# Fitting a nanobody to a mixed surface on mgp4

The site on GTPase activating protein homolog 4 (mgp4) from Dictyostelium discoideum mixes hydrophobic side chains with charges of both signs, spread over helices and a loop. A binder has to cover the greasy patches without leaving buried charges unpaired.

Target sequence: IPIEEIMFKQKSKFPNLDIPYILVLLVNLIKKLDNGMGMKTEGIFRIPGHTSEVNALKKLINEQGEYQFPPDLYSIHPIASLLKLWLREMPQPLIPNYVYDKSLECQSIEEFIVFFKFLPASNQKIITYLAGFLNELVQPDNVVTSKMNLDNVAMVFAPSFLRCDSQDMILANVDREKTLVKLIIEGYLKLS

Starting nanobody: EVQLVESGGGLVQPGGSLRLSCAASGFTFSDYAMGWFRQAPGQEREFVAWITWDSGETDYSDSAKGRFTISRDNAKNTVYLQMNSLKPEDTGVYFCAASRDYYTEGDFYDYWGQGTQVTVSS

Co-folded model of the target and the binder:
Amino acid sequence: IPIEEIMFKQKSKFPNLDIPYILVLLVNLIKKLDNGMGMKTEGIFRIPGHTSEVNALKKLINEQGEYQFPPDLYSIHPIASLLKLWLREMPQPLIPNYVYDKSLECQSIEEFIVFFKFLPASNQKIITYLAGFLNELVQPDNVVTSKMNLDNVAMVFAPSFLRCDSQDMILANVDREKTLVKLIIEGYLKLS
Amino acid sequence: EVQLVESGGGLVQPGGSLRLSCAASGFTFSDYAMGWFRQAPGQEREFVAWITWDSGETDYSDSAKGRFTISRDNAKNTVYLQMNSLKPEDTGVYFCAASRDYYTEGDFYDYWGQGTQVTVSS
Repeated sequence: IPIEEIMFKQKSKFPNLDIPYILVLLVNLIKKLDNGMGMKTEGIFRIPGHTSEVNALKKLINEQGEYQFPPDLYSIHPIASLLKLWLREMPQPLIPNYVYDKSLECQSIEEFIVFFKFLPASNQKIITYLAGFLNELVQPDNVVTSKMNLDNVAMVFAPSFLRCDSQDMILANVDREKTLVKLIIEGYLKLS
Repeated sequence: EVQLVESGGGLVQPGGSLRLSCAASGFTFSDYAMGWFRQAPGQEREFVAWITWDSGETDYSDSAKGRFTISRDNAKNTVYLQMNSLKPEDTGVYFCAASRDYYTEGDFYDYWGQGTQVTVSS
């Protein structure tokens, strides 16, 4: 479902929320689970959730709406997997294809901002929200336990932010996409 | 040039075993998750198994679980599918696929092999 349609449908229940509620739900679950230690989980976002658990969560959200995740029933890995998957399944990537090539040329967050401020408002807000979360995730006090540093997180999240539409360029752009996501995470304060 | 080349398919009797291999080249193999998919005649392609990057975490479709084992050898740039207790419904073309993340949805995989035929028939 396109972001605009999601925001329209949720408006009556969440009139003051400017990003899809599912993102807030999943991020908050990650932060609160395991007695507040969710972001310190070893291999978070790299170790997969079991497919059956991810599919069960996805079905629950699609059929029941959004909430009532019993914390004891779900582990971190299926929730982290679902967050990445939800972003990947969007009809359009967070960084739209019309700025894809230009975005990969960026060497600083300031260069990214040149076109970021012209993206749809929803895209801007989602990118900023995720970048802030990922910046928190990669802080040293989390990384010492999770083993997921900035490079690791940028690599596993690149497919959630960007989609290369040219098969010939996918391999050539892997490291460039990672580099861009690192810039966004490191520079997230400048996006707002 | 990225290439994924499957081998090891063939004709086998029910209850038999086959080991499929997929040799990869043209990319940093250890950075990619690998998947096996299959397609029977007249059917949609379906997920069989995936294996993560260097960690080797795995998962399987319900029909494969307990009978099939996916593995990888990053030194040889090769992913394997050991198929035991084969049944006629396992018949189809088996494809290896590569992506930067693990998915059950085949449309999210970046690179595909040409496939190898597996036929389970008495």

The structures and binding outcomes here are all predictions, with no experimental measurement behind them. Each mutant is built on the incumbent, the best design so far, and compared with it. Target residues are always labelled as such; all others belong to the nanobody, numbered sequentially rather than by an antibody scheme.

## 1. W50F and E105P

With W50F and E105P, the mutant probably ranks worse, and the starting design stays. In CDR2, W50 rests against target P48 and hydrogen-bonds to target T51. Phenylalanine keeps the proline contact but, lacking the indole nitrogen, loses the bond. Position 105 in CDR3 has no steady contact either way, though proline could restrict the loop. Either change might be responsible.

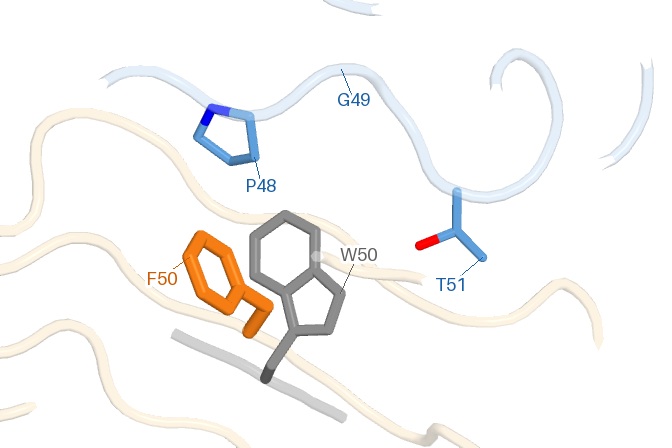
W50F beside target P48, G49 and T51, with the old side chain gray, the new one orange and the target blue. Throughout, dashed lines are the polar contacts of just the one model drawn; a bond that most other predictions lack is treated as absent in the text.

## 2. W50F and S55R

Pairing W50F with S55R gives a mutant that ranks better and becomes the incumbent. F50 again gives up the hydrogen bond, so that loss is affordable, which casts suspicion on the earlier proline. R55 reaches target R46, where serine had no steady contact, and Y102 gains target I47. Arginines can stack despite their like charges, but this comparison cannot assign the credit.

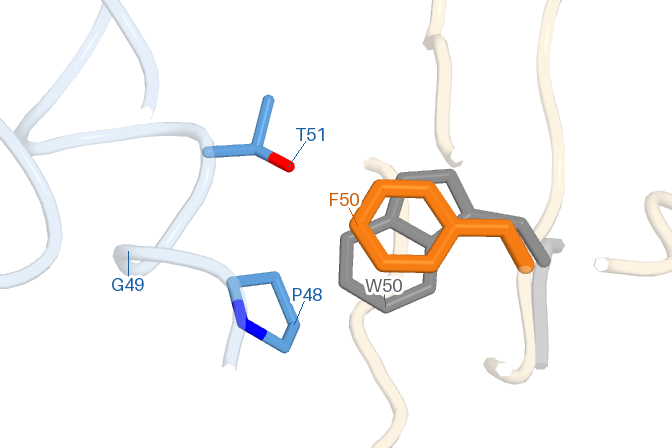
W50F near target P48, G49 and T51.

## 3. T28I and R55S

T28I with R55S ranks about the same, and neither is kept. Position 28 in CDR1 stays off the interface, while S55 only grazes target R46. Unless the changes offset each other, the arginine pairing seems to contribute little.

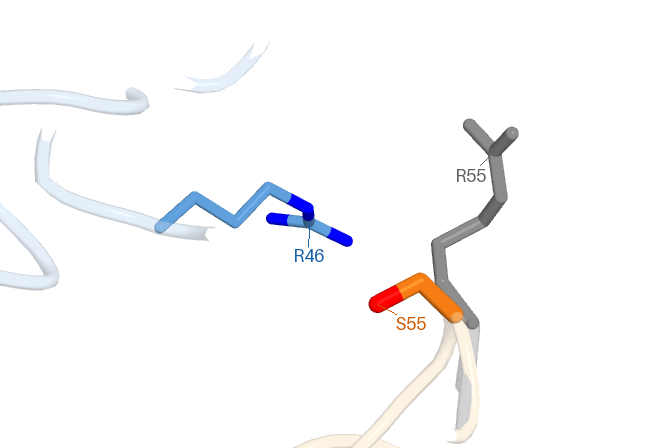
R55S beside target R46.

## 4. Y32W, R55S and Y109F

The combination of Y32W, R55S and Y109F is probably inferior by the score, so the incumbent holds. The larger ring at 32 shifts from target L171 to target V174, S55 loses target R46, and position 109 remains unengaged. R100 gains contact with target P159. These contacts identify no clear culprit.

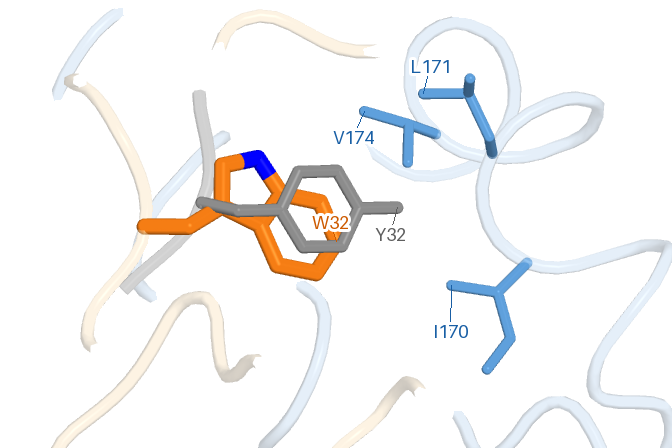
Y32W near target I170, L171 and V174.

## 5. Y32W, F50Y and D110E

Carrying Y32W, F50Y and D110E, this mutant is more likely to bind, by the model, and all three go forward. This time W32 stays on target L171. Y50 still covers target P48, and E110 retains both the contact with target I170 and the backbone hydrogen bond to target Q167.

The partners are unchanged, so any explanation is tentative. An indole may cover the leucine more fully, and a tyrosine hydroxyl may suit the polar surroundings of the proline.

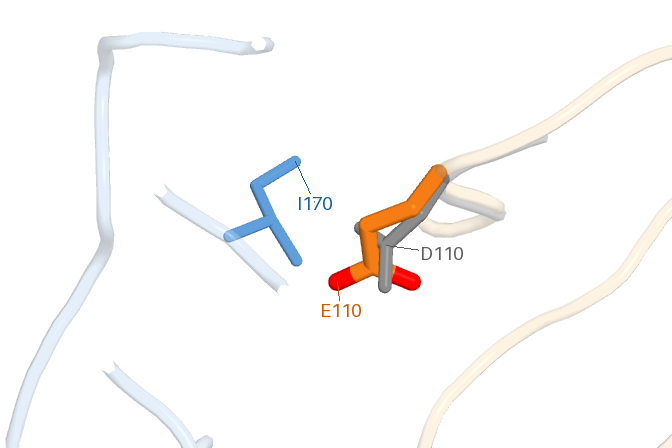
D110E beside target I170.

## 6. E110L

E110L alone leaves the ranking essentially unchanged, and E110 stays. Leucine also lies against target I170 and preserves the bond to target Q167, as one expects of a main-chain interaction. The negative charge here appears dispensable.

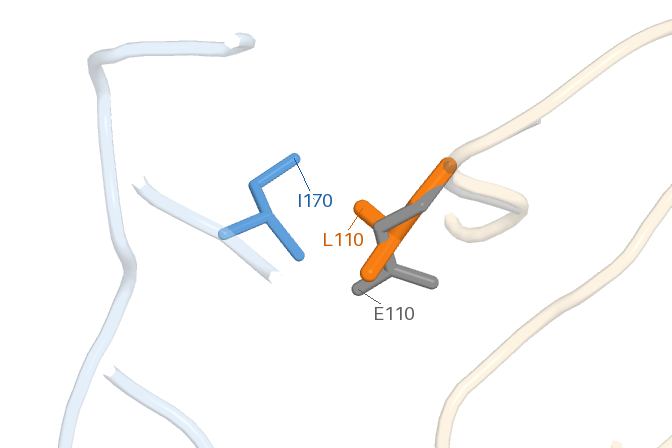
E110L beside target I170.

## 7. R55E

The charge reversal R55E is about level by the score and is not adopted. Neither side chain holds a steady contact in this comparison. Elsewhere, Y102 gains a hydrogen bond and packing with target K84, and Y111 trades packing against target L171 for a bond to its backbone. W32 loses that leucine, and D59 loses its packing with target T51. These shifts may cancel, and position 55 shows no evident charge preference.

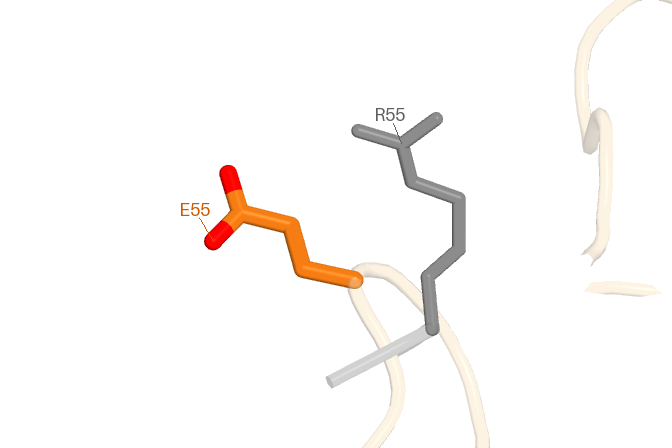
R55E, with no target residue close enough to be drawn.

## 8. R55S, T104E and E110D

Together, R55S, T104E and E110D make the nanobody less likely to bind, by the model, and are discarded. Position 55 remains unengaged, and D110 keeps the contacts of E110. The distinctive shift is at 104, where threonine sits against target T51 but glutamate hydrogen-bonds to target N55 instead. Replacing a compact contact with a flexible charge that is costly to desolvate is a plausible cause, although T104E is not isolated.

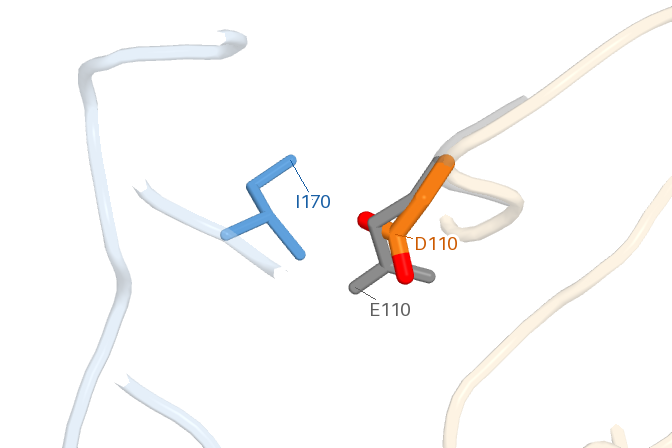
E110D beside target I170.

## 9. Y103W

The Y103W mutant ranks on a par with the incumbent, which keeps its tyrosine. Y103 leans on target R88, whereas tryptophan spreads across target K84, L85 and R88. R55 also picks up target I47, and R100 target P159. Against that, Y111 loses target L171, and E1 approaches the like charge of target D168. The broader footprint brings no predicted advantage.

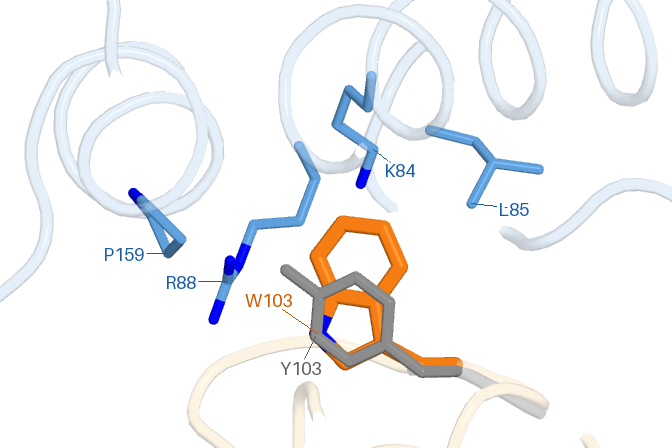
Y103W among target K84, L85, R88 and P159.

## 10. S99A and E110D

S99A plus E110D is slightly superior by the score and takes over as incumbent. D110 preserves the contacts with target Q167 and I170, and neither residue at 99 steadily touches the target. The contacts do not explain the gain; alanine might help shape the base of CDR3. The tolerance of E110D here strengthens the suspicion of T104E in mutant 8.

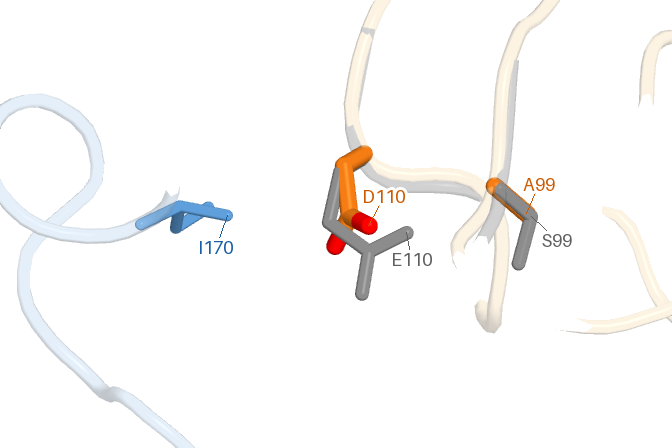
E110D and S99A, with target I170.

## 11. R55S and E57D

With R55S and E57D, the nanobody is about as likely to bind, by the model, and the incumbent stands. In this incumbent, R55 lies against target R46 and forms a salt bridge with target E42; serine replaces these with a hydrogen bond to target R46. Shortening E57 removes its salt bridge to that arginine but preserves contact with target I47 and P48. V2 and Y111 both lose target L171. Neither bridge looks essential.

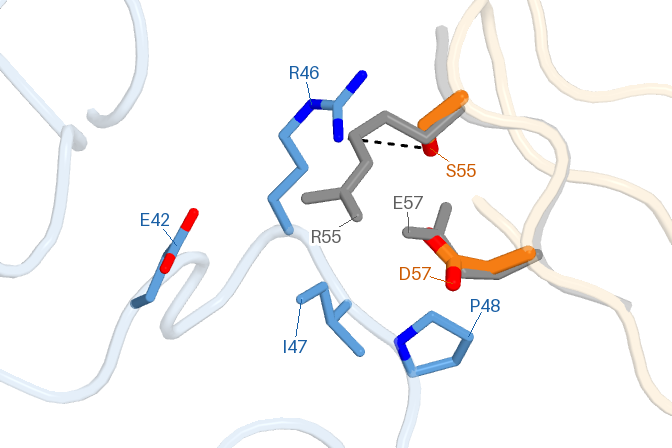
E57D and R55S near target E42, R46, I47 and P48.

## 12. S30D and E57D

Combining S30D with E57D makes no clear difference to the ranking, and neither is retained. Position 30 has no steady partner before or after. D57 stays on target I47 and P48, but both it and D54 now lack salt bridges to target R46. Possible compensation comes from R55 no longer crowding that positive charge, and from a new hydrogen bond between Y103 and target R88.

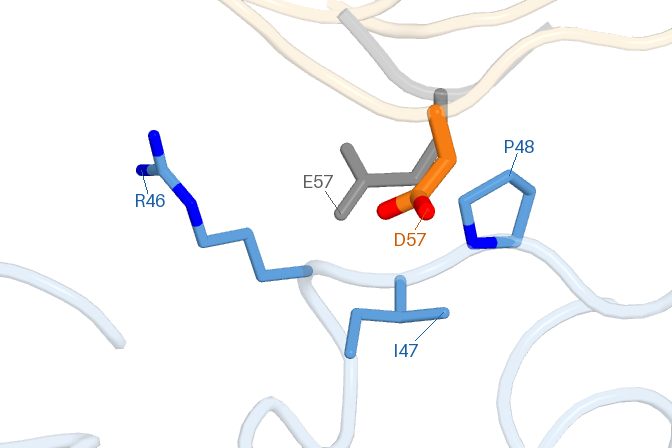
E57D beside target R46, I47 and P48.

## 13. E105Q

On its own, E105Q ranks slightly better and is carried forward. Glutamate has no steady contact, whereas glutamine hydrogen-bonds to target E89. The amide removes a negative charge near a carboxylate and supplies a donor with almost the same reach, which plausibly explains the modest gain. It comes despite the loss of the salt bridge between D54 and target R46.

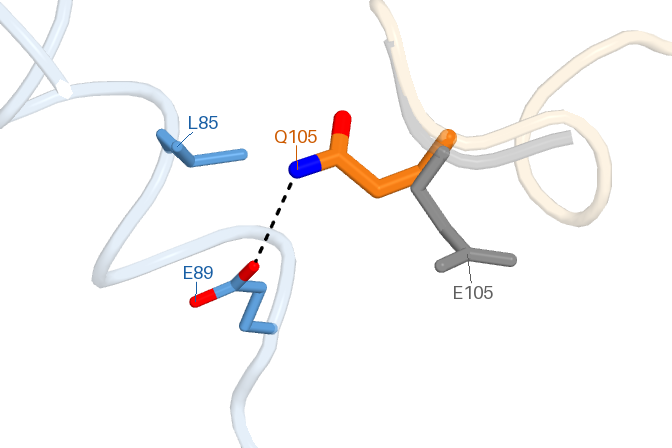
E105Q near target L85 and E89.

## 14. S30D, R55S and E57D

The mutant with S30D, R55S and E57D is comparable by the score, leaving the incumbent in place. D30 finds no partner, S55 lets go of target R46, and D57 loses target I47 while keeping target P48. This edge of CDR2 again seems tolerant of shorter side chains.

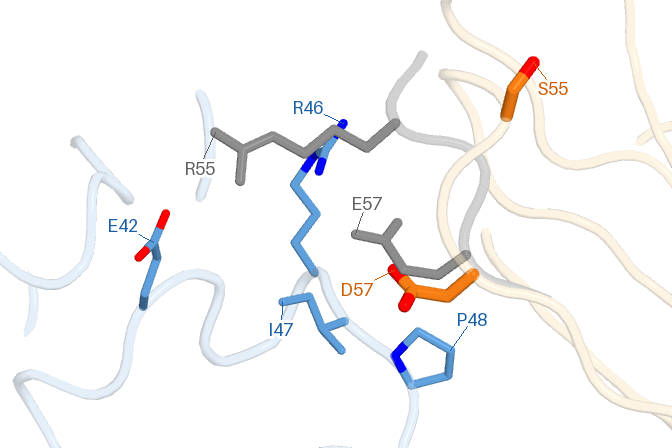
E57D and R55S with target E42, R46, I47 and P48.

## 15. S30D, R55S and A99S

S30D, R55S and A99S together rank about the same and are not kept. Positions 30 and 99 stay clear of the target, and S55 merely brushes target R46. Restoring S99 carries no evident cost in this company, so any benefit from alanine is probably small.

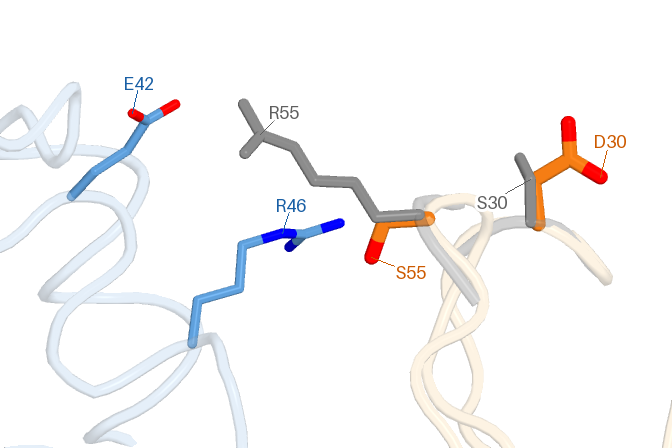
R55S and S30D, with target E42 and R46.

## The resulting design and what the target wants

The best design overall is mutant 13, which carries Y32W, W50Y, S55R, S99A and E105Q. It ranks far better than the start, and its interface is predicted with confidence.

Final sequence: EVQLVESGGGLVQPGGSLRLSCAASGFTFSDWAMGWFRQAPGQEREFVAYITWDRGETDYSDSAKGRFTISRDNAKNTVYLQMNSLKPEDTGVYFCAAARDYYTQGDFYDYWGQGTQVTVSS

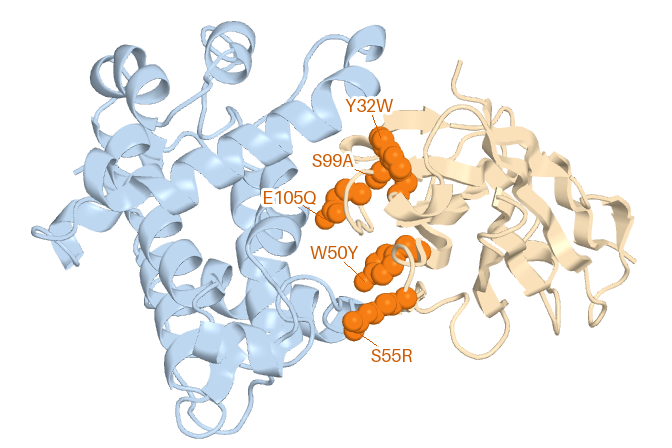
The final complex, with the target pale blue, the nanobody pale orange and the side chains that differ from the start as orange spheres.

The predictions favor aromatic cover for the hydrophobic patches: F27 and W32 on target L171, Y50 and Y102 on target P48, W53 on target V156, and Y111 on target I170. Y103 and F108 lie along target R88. Bigger rings are not automatically preferred, since tryptophan adds nothing clear at 103 and the best design does without it at 50.

The modelled polar anchors are D59 with target T51, R100 with target E177, D101 with target K84, and Y102 with target S81 and K84. These, like several of the aromatics, are never varied, so their importance is inferred from contacts alone. At 105 the predictions slightly favor a neutral donor facing target E89. Position 110 bonds through its backbone and accepts an acid or leucine, while 55 tolerates either charge and 57 either acid.

The predictions also favor keeping the compact threonine at 104 and avoiding glutamate there and, less certainly, proline at 105, though both warnings come from mutants with several changes.